Researcher: The target is a DUF1259 domain-containing protein from Bacillota.

Target sequence: MHSFYSTEDPDNEGRTLNLGETVILQEEINRFIFILRKKGILVTVLHNQWLFDEPRIMYIYFESIDKPLDFSRKVAEALEVLRETRVTF

Starting minibinder: LNFADVFRSEDAKPQIKKLKKYYAGAKDKEIKQAGKEFVDAVENDASDKEIDKAHARLLEAVMDQMPPSDKAASKSMQIIIAAMKEAADNQ

A model of the two together, with the target as the first chain:
Amino acid sequence: MHSFYSTEDPDNEGRTLNLGETVILQEEINRFIFILRKKGILVTVLHNQWLFDEPRIMYIYFESIDKPLDFSRKVAEALEVLRETRVTF
Amino acid sequence: LNFADVFRSEDAKPQIKKLKKYYAGAKDKEIKQAGKEFVDAVENDASDKEIDKAHARLLEAVMDQMPPSDKAASKSMQIIIAAMKEAADNQ
């Protein structure tokens, strides 16, 4: 579950300010932040959702100056890496 | 988590440089002004509170240009921004 927003006026290189919001499991947050930082995406807001017991979820907000498609691709790749490293029993 | 430390980090420097360039050319006056104030606060080593508040104002300016349906969907983000401002004031 995620939402993206890009400003309407790109710069000369086609880049916009991009804002993203996603829900992520509390135990995965440090890995997700690490992956986003490697892709040059800044994590700006973390919020615990105290009203839900299981699974424990966090809202994470992140941003970058990138072409909108590059931003979307970087985030999709980060989510896929997280899924590939998830332990299943 | 100290958000001002994120903006001062070596990892953030390329994005702060890009933000500076983007805001200088921005057409929306609120985004341009808030972006300039945020980048200035970071580059001048302003207090953690000043940097966090300037960033919150930038996010507010971006959300103000969003369509009404998107603004309703981002109410949780507005609540989080207000809580972050309040937490910064209580440090």

Modeller: All structures and outcomes here are computed predictions, unverified by measurement.

Researcher: Is complex formation favoured or disfavoured by M66W in the binder?

Modeller: Disfavoured, in the prediction. M66, in a loop, rests against target Y5. Tryptophan may be too bulky there, but the mutant has no reliable pose to inspect. The starting design remains our template, the best design so far.

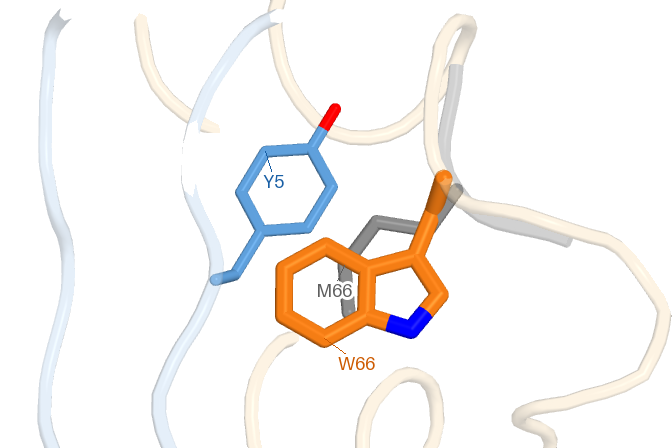
M66W beside target Y5, with the old side chain gray, the new one orange and target residues blue. Here and below, any dashes link polar atoms that lie close in one sampled model; the text counts only contacts that most of the models share.

Researcher: Is binding worse or better with F7L+M77Q?

Modeller: Predicted to be worse. F7 in helix 1 lies against target T44, while M77 in helix 5 has no steady contact. The mutant's placement is uncertain, and neither change can be singled out.

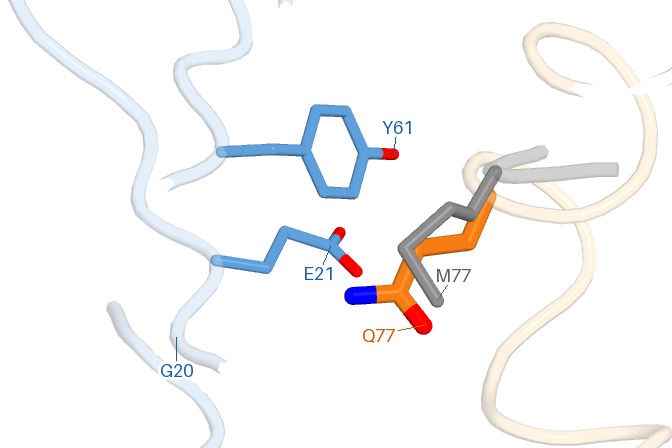
M77Q, overlaid on the template's pose, with target G20, E21 and Y61.

Researcher: Does D11P make this a weaker binder?

Modeller: Yes, weaker as modelled. Binder D11 only grazes target R37 and L42. Proline might disturb the backbone of helix 2, though there is no dependable pose to confirm that.

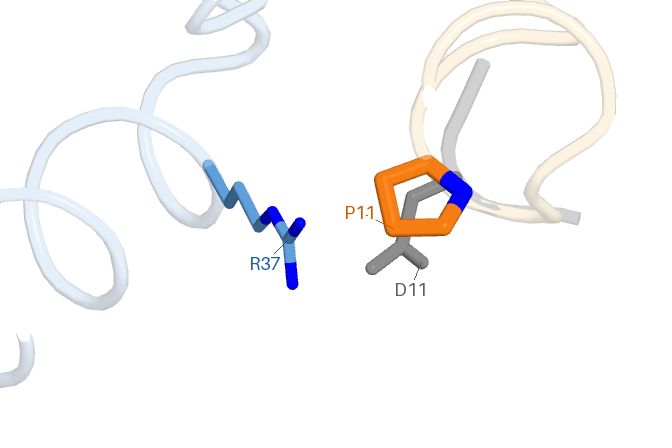
D11P with target R37.

Researcher: Does K18F+M77Q favour or disfavour the complex?

Modeller: It is predicted to disfavour it. K18 in helix 2 touches target R15 and I65. Phenylalanine removes a positive charge beside R15, but the mutant cannot be placed reliably. M77Q, shared with an earlier loser, could be responsible.

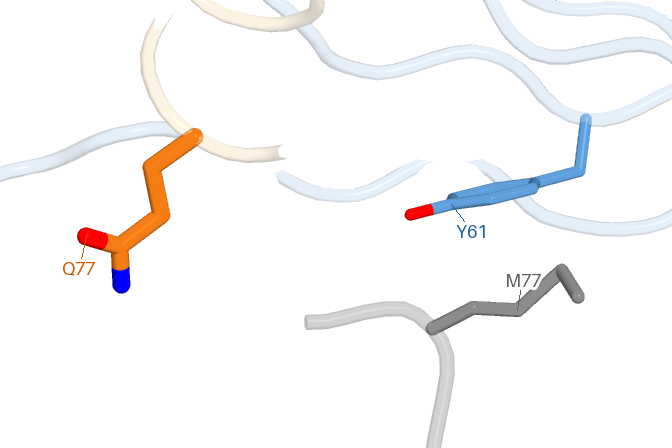
M77Q, overlaid on the template's pose, with target Y61.

Researcher: Is binding better or worse with L19R+A26S?

Modeller: Better, by prediction, and this becomes the template. Binder L19 in helix 2 touches target I65. Arginine keeps that contact and reaches target E63, forming a salt bridge. Loop position 26 makes no steady contact either way, so arginine seems the likelier contributor, though it is not isolated.

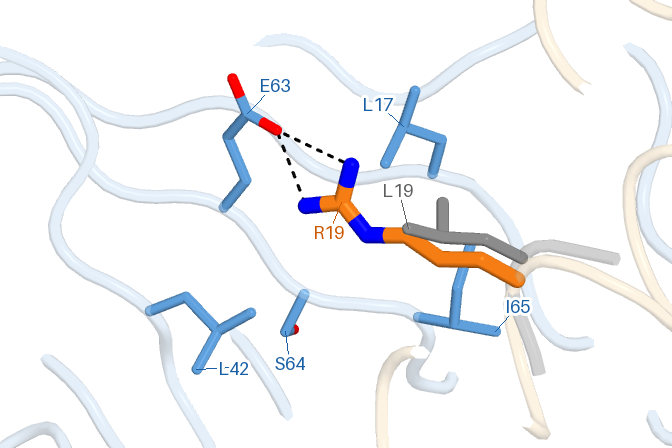
L19R with target L17, L42, E63, S64 and I65.

Researcher: Would Q15T+Q65Y weaken binding?

Modeller: Yes, predicted binding is far weaker. Q15 in helix 2 hydrogen-bonds to the target backbone at G40 and I65, and Q65 in helix 4 to target Y5 and the backbone of E8. Threonine may be too short and tyrosine too large to replace them, but the new contacts are uncertain.

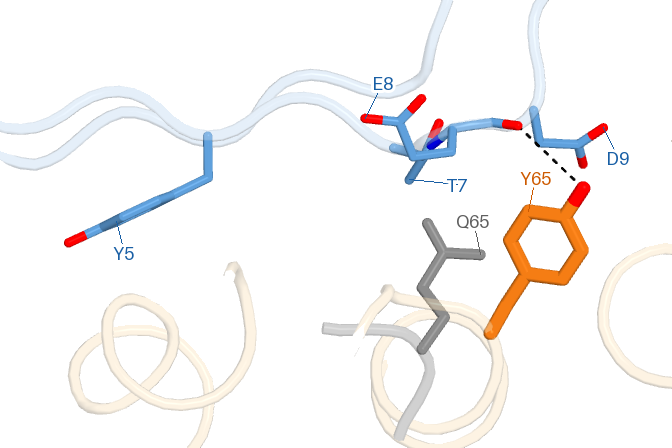
Q65Y with target Y5, T7, E8 and D9.

Researcher: Is complex formation favoured or disfavoured by R19M?

Modeller: Favoured, as computed, so M19 enters the template. The salt bridge goes, but methionine still lies against target E63 and I65 and adds L42. A flexible, unbranched side chain seems to matter more here than charge.

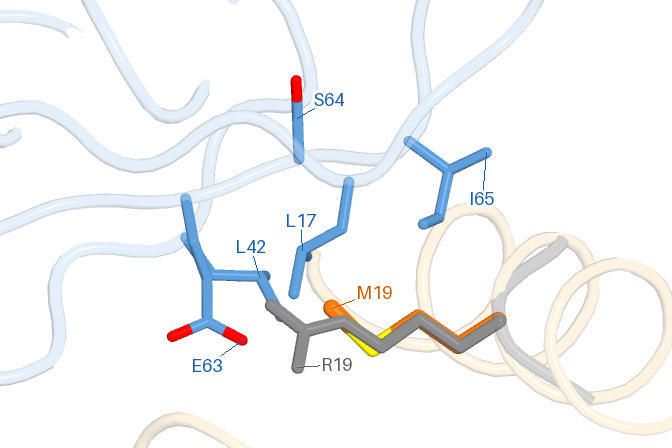
R19M with target L17, L42, E63, S64 and I65.

Researcher: Is binding worse or better with D28N+S76G?

Modeller: Neither; predicted binding is about the same, and the template stays. Loop residue 28 goes from no steady contact to brushing target D9. Glycine in helix 5 loses serine's hydrogen bond to target E21, perhaps offset by new contacts from binder V62 and Q65 to target Y5.

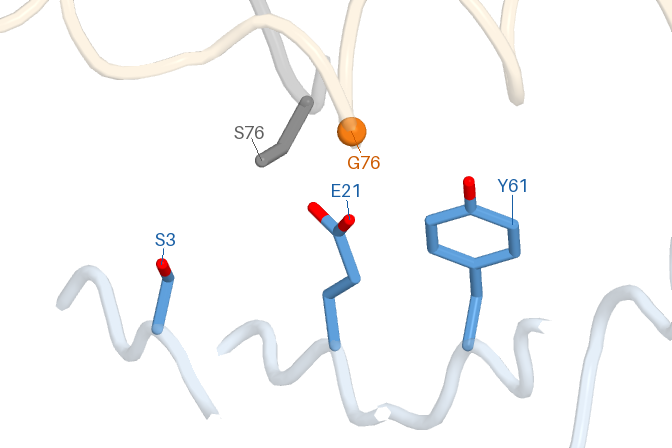
S76G with target S3, E21 and Y61.

Researcher: Does F3I+K21E make the binder weaker?

Modeller: No, stronger in the prediction, and both changes carry forward. In helix 1, isoleucine keeps phenylalanine's contact with target T44 but gives up V45. In helix 2, the charge reversal trades a salt bridge with target E13 for one with R15. That pairing may suit the site better, but the changes are not separated.

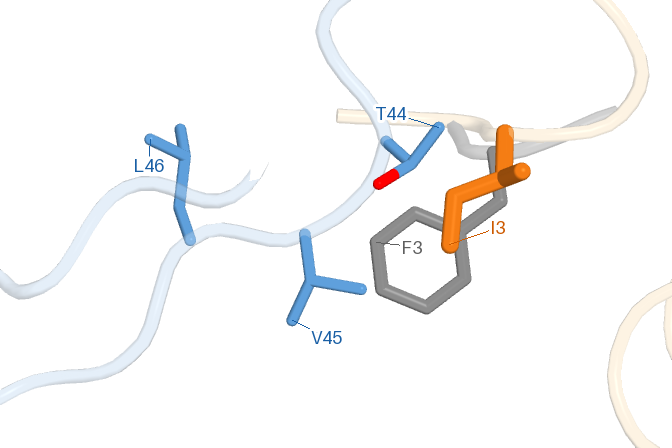
F3I with target T44, V45 and L46.

Researcher: Does V6W+V62I favour or disfavour the complex?

Modeller: Disfavours it, as modelled. In helix 1, tryptophan presses on target R37 and L42, where valine hardly reaches the surface. In helix 4, isoleucine loses valine's contact with target Y5. Binder F7 also leaves target T44, suggesting that the added bulk unsettles neighbouring contacts.

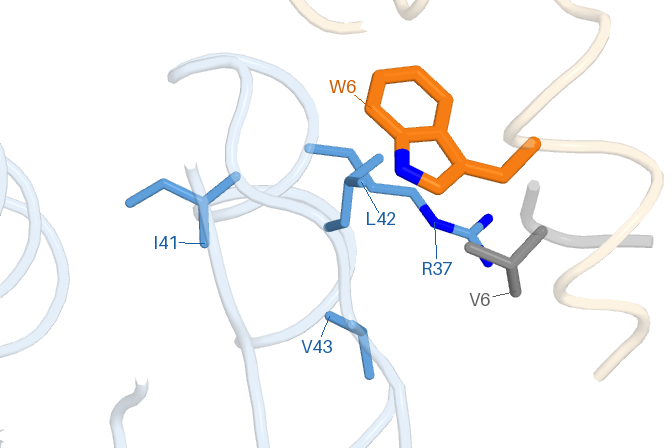
V6W with target R37, I41, L42 and V43.

Researcher: Is binding worse or better with I79K+M84L?

Modeller: Predicted to be far better, making this the template. Both sit in helix 5, and their own contacts do not explain the gain: position 79 goes from no steady contact to grazing target Y61, and position 84 loses target V45. Elsewhere, binder V6, F7 and S76 gain target L42, E63 and F4 respectively, so the binder may settle differently.

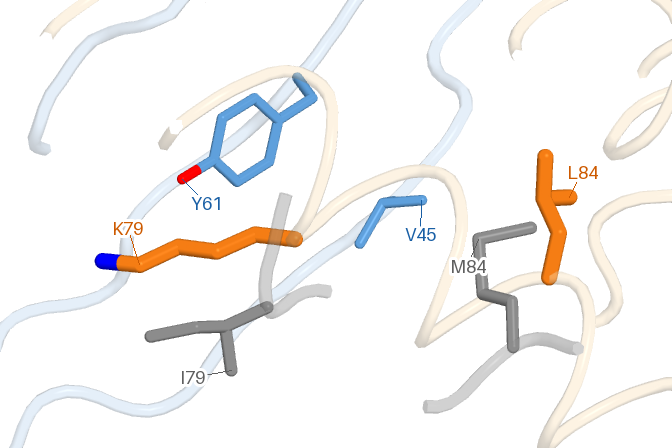
I79K+M84L with target V45 and Y61.

Researcher: Would I80A weaken binding?

Modeller: Yes, that is the prediction. I80 in helix 5 spans target F4, V45 and Y61, whereas alanine reaches only Y61. This hydrophobic patch apparently needs a larger side chain to cover it.

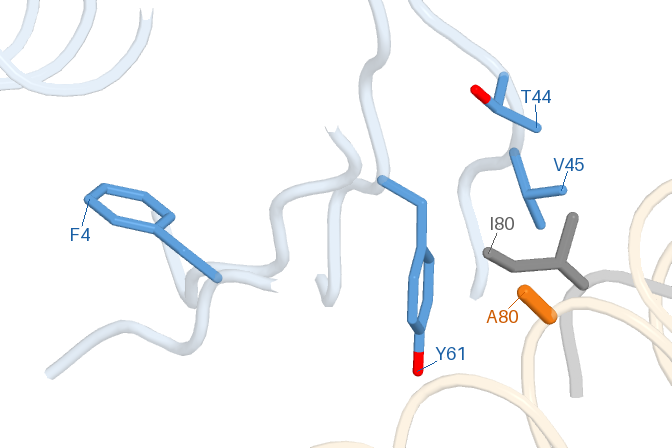
I80A with target F4, T44, V45 and Y61.

Researcher: Is complex formation favoured or disfavoured by H55E+A73Y?

Modeller: Strongly disfavoured, as computed. H55 in helix 4 touches target T44 and hydrogen-bonds to E63. Glutamate loses both and puts a negative charge beside E63, a plausible penalty. In helix 5, A73 only skims target F4, while tyrosine contacts target S3, Y5, L19 and the G20 backbone, without rescuing the mutant.

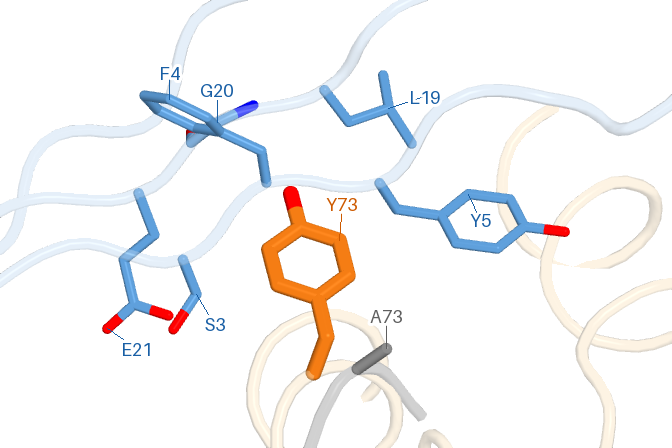
A73Y with target S3, F4, Y5, L19, G20 and E21.

Researcher: Is binding better or worse with A12T+Q15L?

Modeller: Far worse, by prediction. Both helix 2 positions keep their packing, 12 against target L42 and 15 against target L42, S64 and I65. However, leucine cannot make glutamine's hydrogen bonds to the target backbone, which is the likeliest cost.

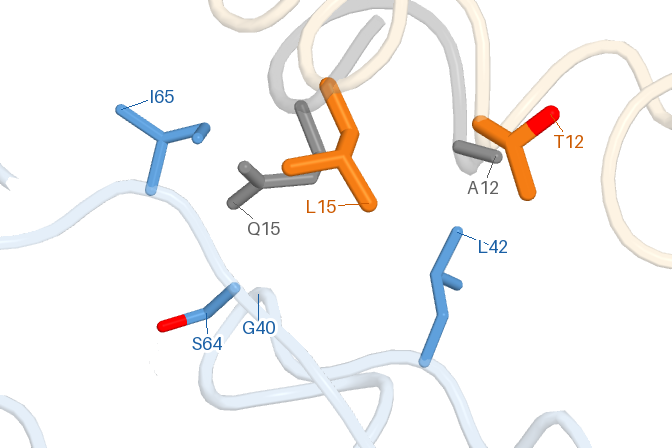
A12T+Q15L with target G40, L42, S64 and I65.

Researcher: Does E21K+K79H make this a weaker binder?

Modeller: Yes, weaker as modelled. Binder position 21 switches its salt bridge from target R15 back to E13. Histidine packs against and hydrogen-bonds to target Y61, which lysine only grazes. The result fits a preference for pairing with R15, although losing K79 may also matter.

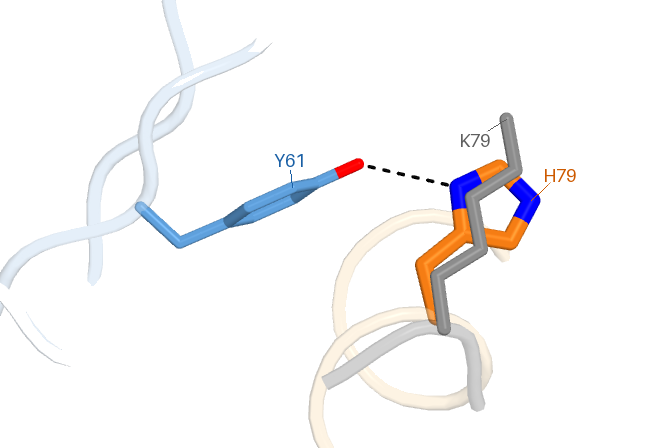
K79H with target Y61.

Researcher: Does F7M+L59Q favour or disfavour the complex?

Modeller: It is predicted to disfavour it greatly. F7 covers target L42, T44 and E63, and methionine retains only L42. In helix 4, L59 brushes target L17 and L19, while glutamine rests on that L19 and hydrogen-bonds to target E63. Losing the broad ring and partly burying a polar group could both hurt.

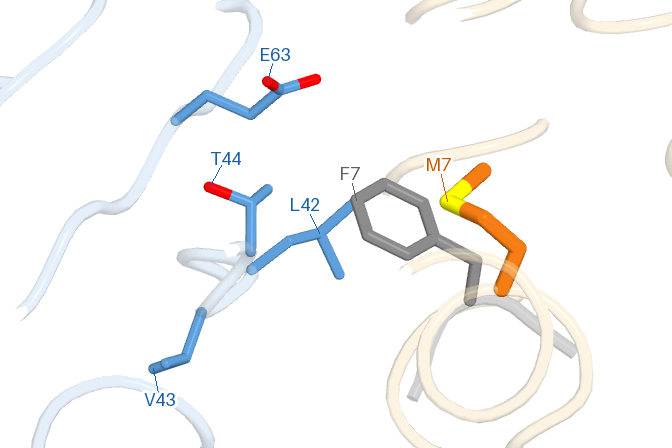
F7M with target L42, V43, T44 and E63.

Researcher: Is binding worse or better with F7I+D11N?

Modeller: Worse, as computed. Isoleucine likewise holds only target L42. Binder D11 forms a salt bridge with target R37 in this template, and neutral asparagine keeps the contact without the charge pairing. Either loss could contribute.

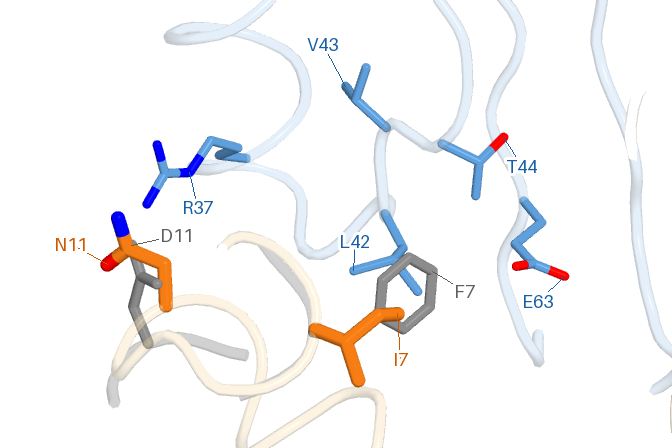
F7I+D11N with target R37, L42, V43, T44 and E63.

Researcher: Would I3F+S76G weaken binding?

Modeller: Yes, it is expected to. Phenylalanine exchanges isoleucine's contact with target T44 for I33, V43, V45 and L46, while glycine loses serine's contacts with target F4 and E21. S76G is tolerated alongside D28N in an earlier template, so the cost may come from phenylalanine or from serine's newer contact with target F4.

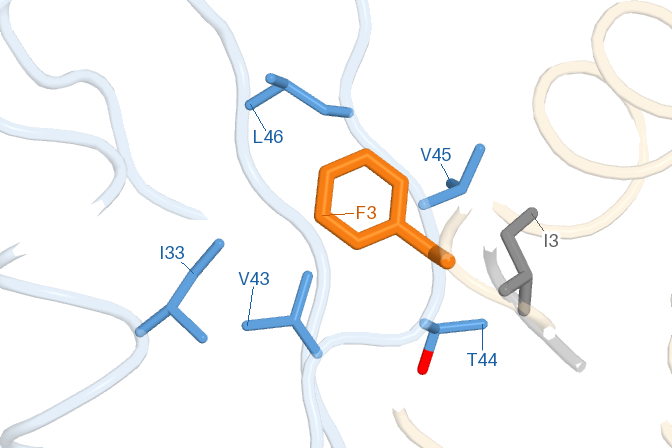
I3F with target I33, V43, T44, V45 and L46.

Researcher: Which design is best overall?

Modeller: The one carrying F3I+L19M+K21E+A26S+I79K+M84L. It has a confidently modelled interface and is predicted to bind far better than the start.

Final sequence: LNIADVFRSEDAKPQIKKMKEYYAGSKDKEIKQAGKEFVDAVENDASDKEIDKAHARLLEAVMDQMPPSDKAASKSMQKIIAALKEAADNQ

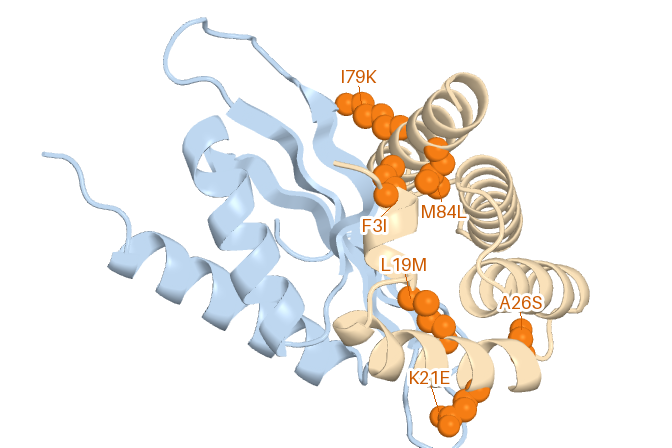
The final complex, with the target pale blue, the binder pale orange and side chains that differ from the start as orange spheres.

Researcher: What does this target want from a binder?

Modeller: The predictions favour nonpolar cover over the target's strands: an aromatic ring at binder position 7 over target L42 and T44, flexible methionine at 19 against target E63 and I65, and a sizeable hydrophobic residue at 80 over target F4, V45 and Y61. At 66, beside target Y5, methionine is preferred to tryptophan.

They also favour matched polar partners, though this evidence comes mostly from paired changes: glutamine at 15 for the target backbone, histidine at 55 for target E63, and acidic residues at 11 and 21 for target R37 and R15. Binder K79 and L84 are favoured together despite little direct contact.

The predictions argue against proline at 11, alanine at 80, a negative charge facing target E63, and added bulk at 6 and 62 together. Keeping the existing packing and hydrogen bonds appears to matter more than adding contacts with large aromatic side chains.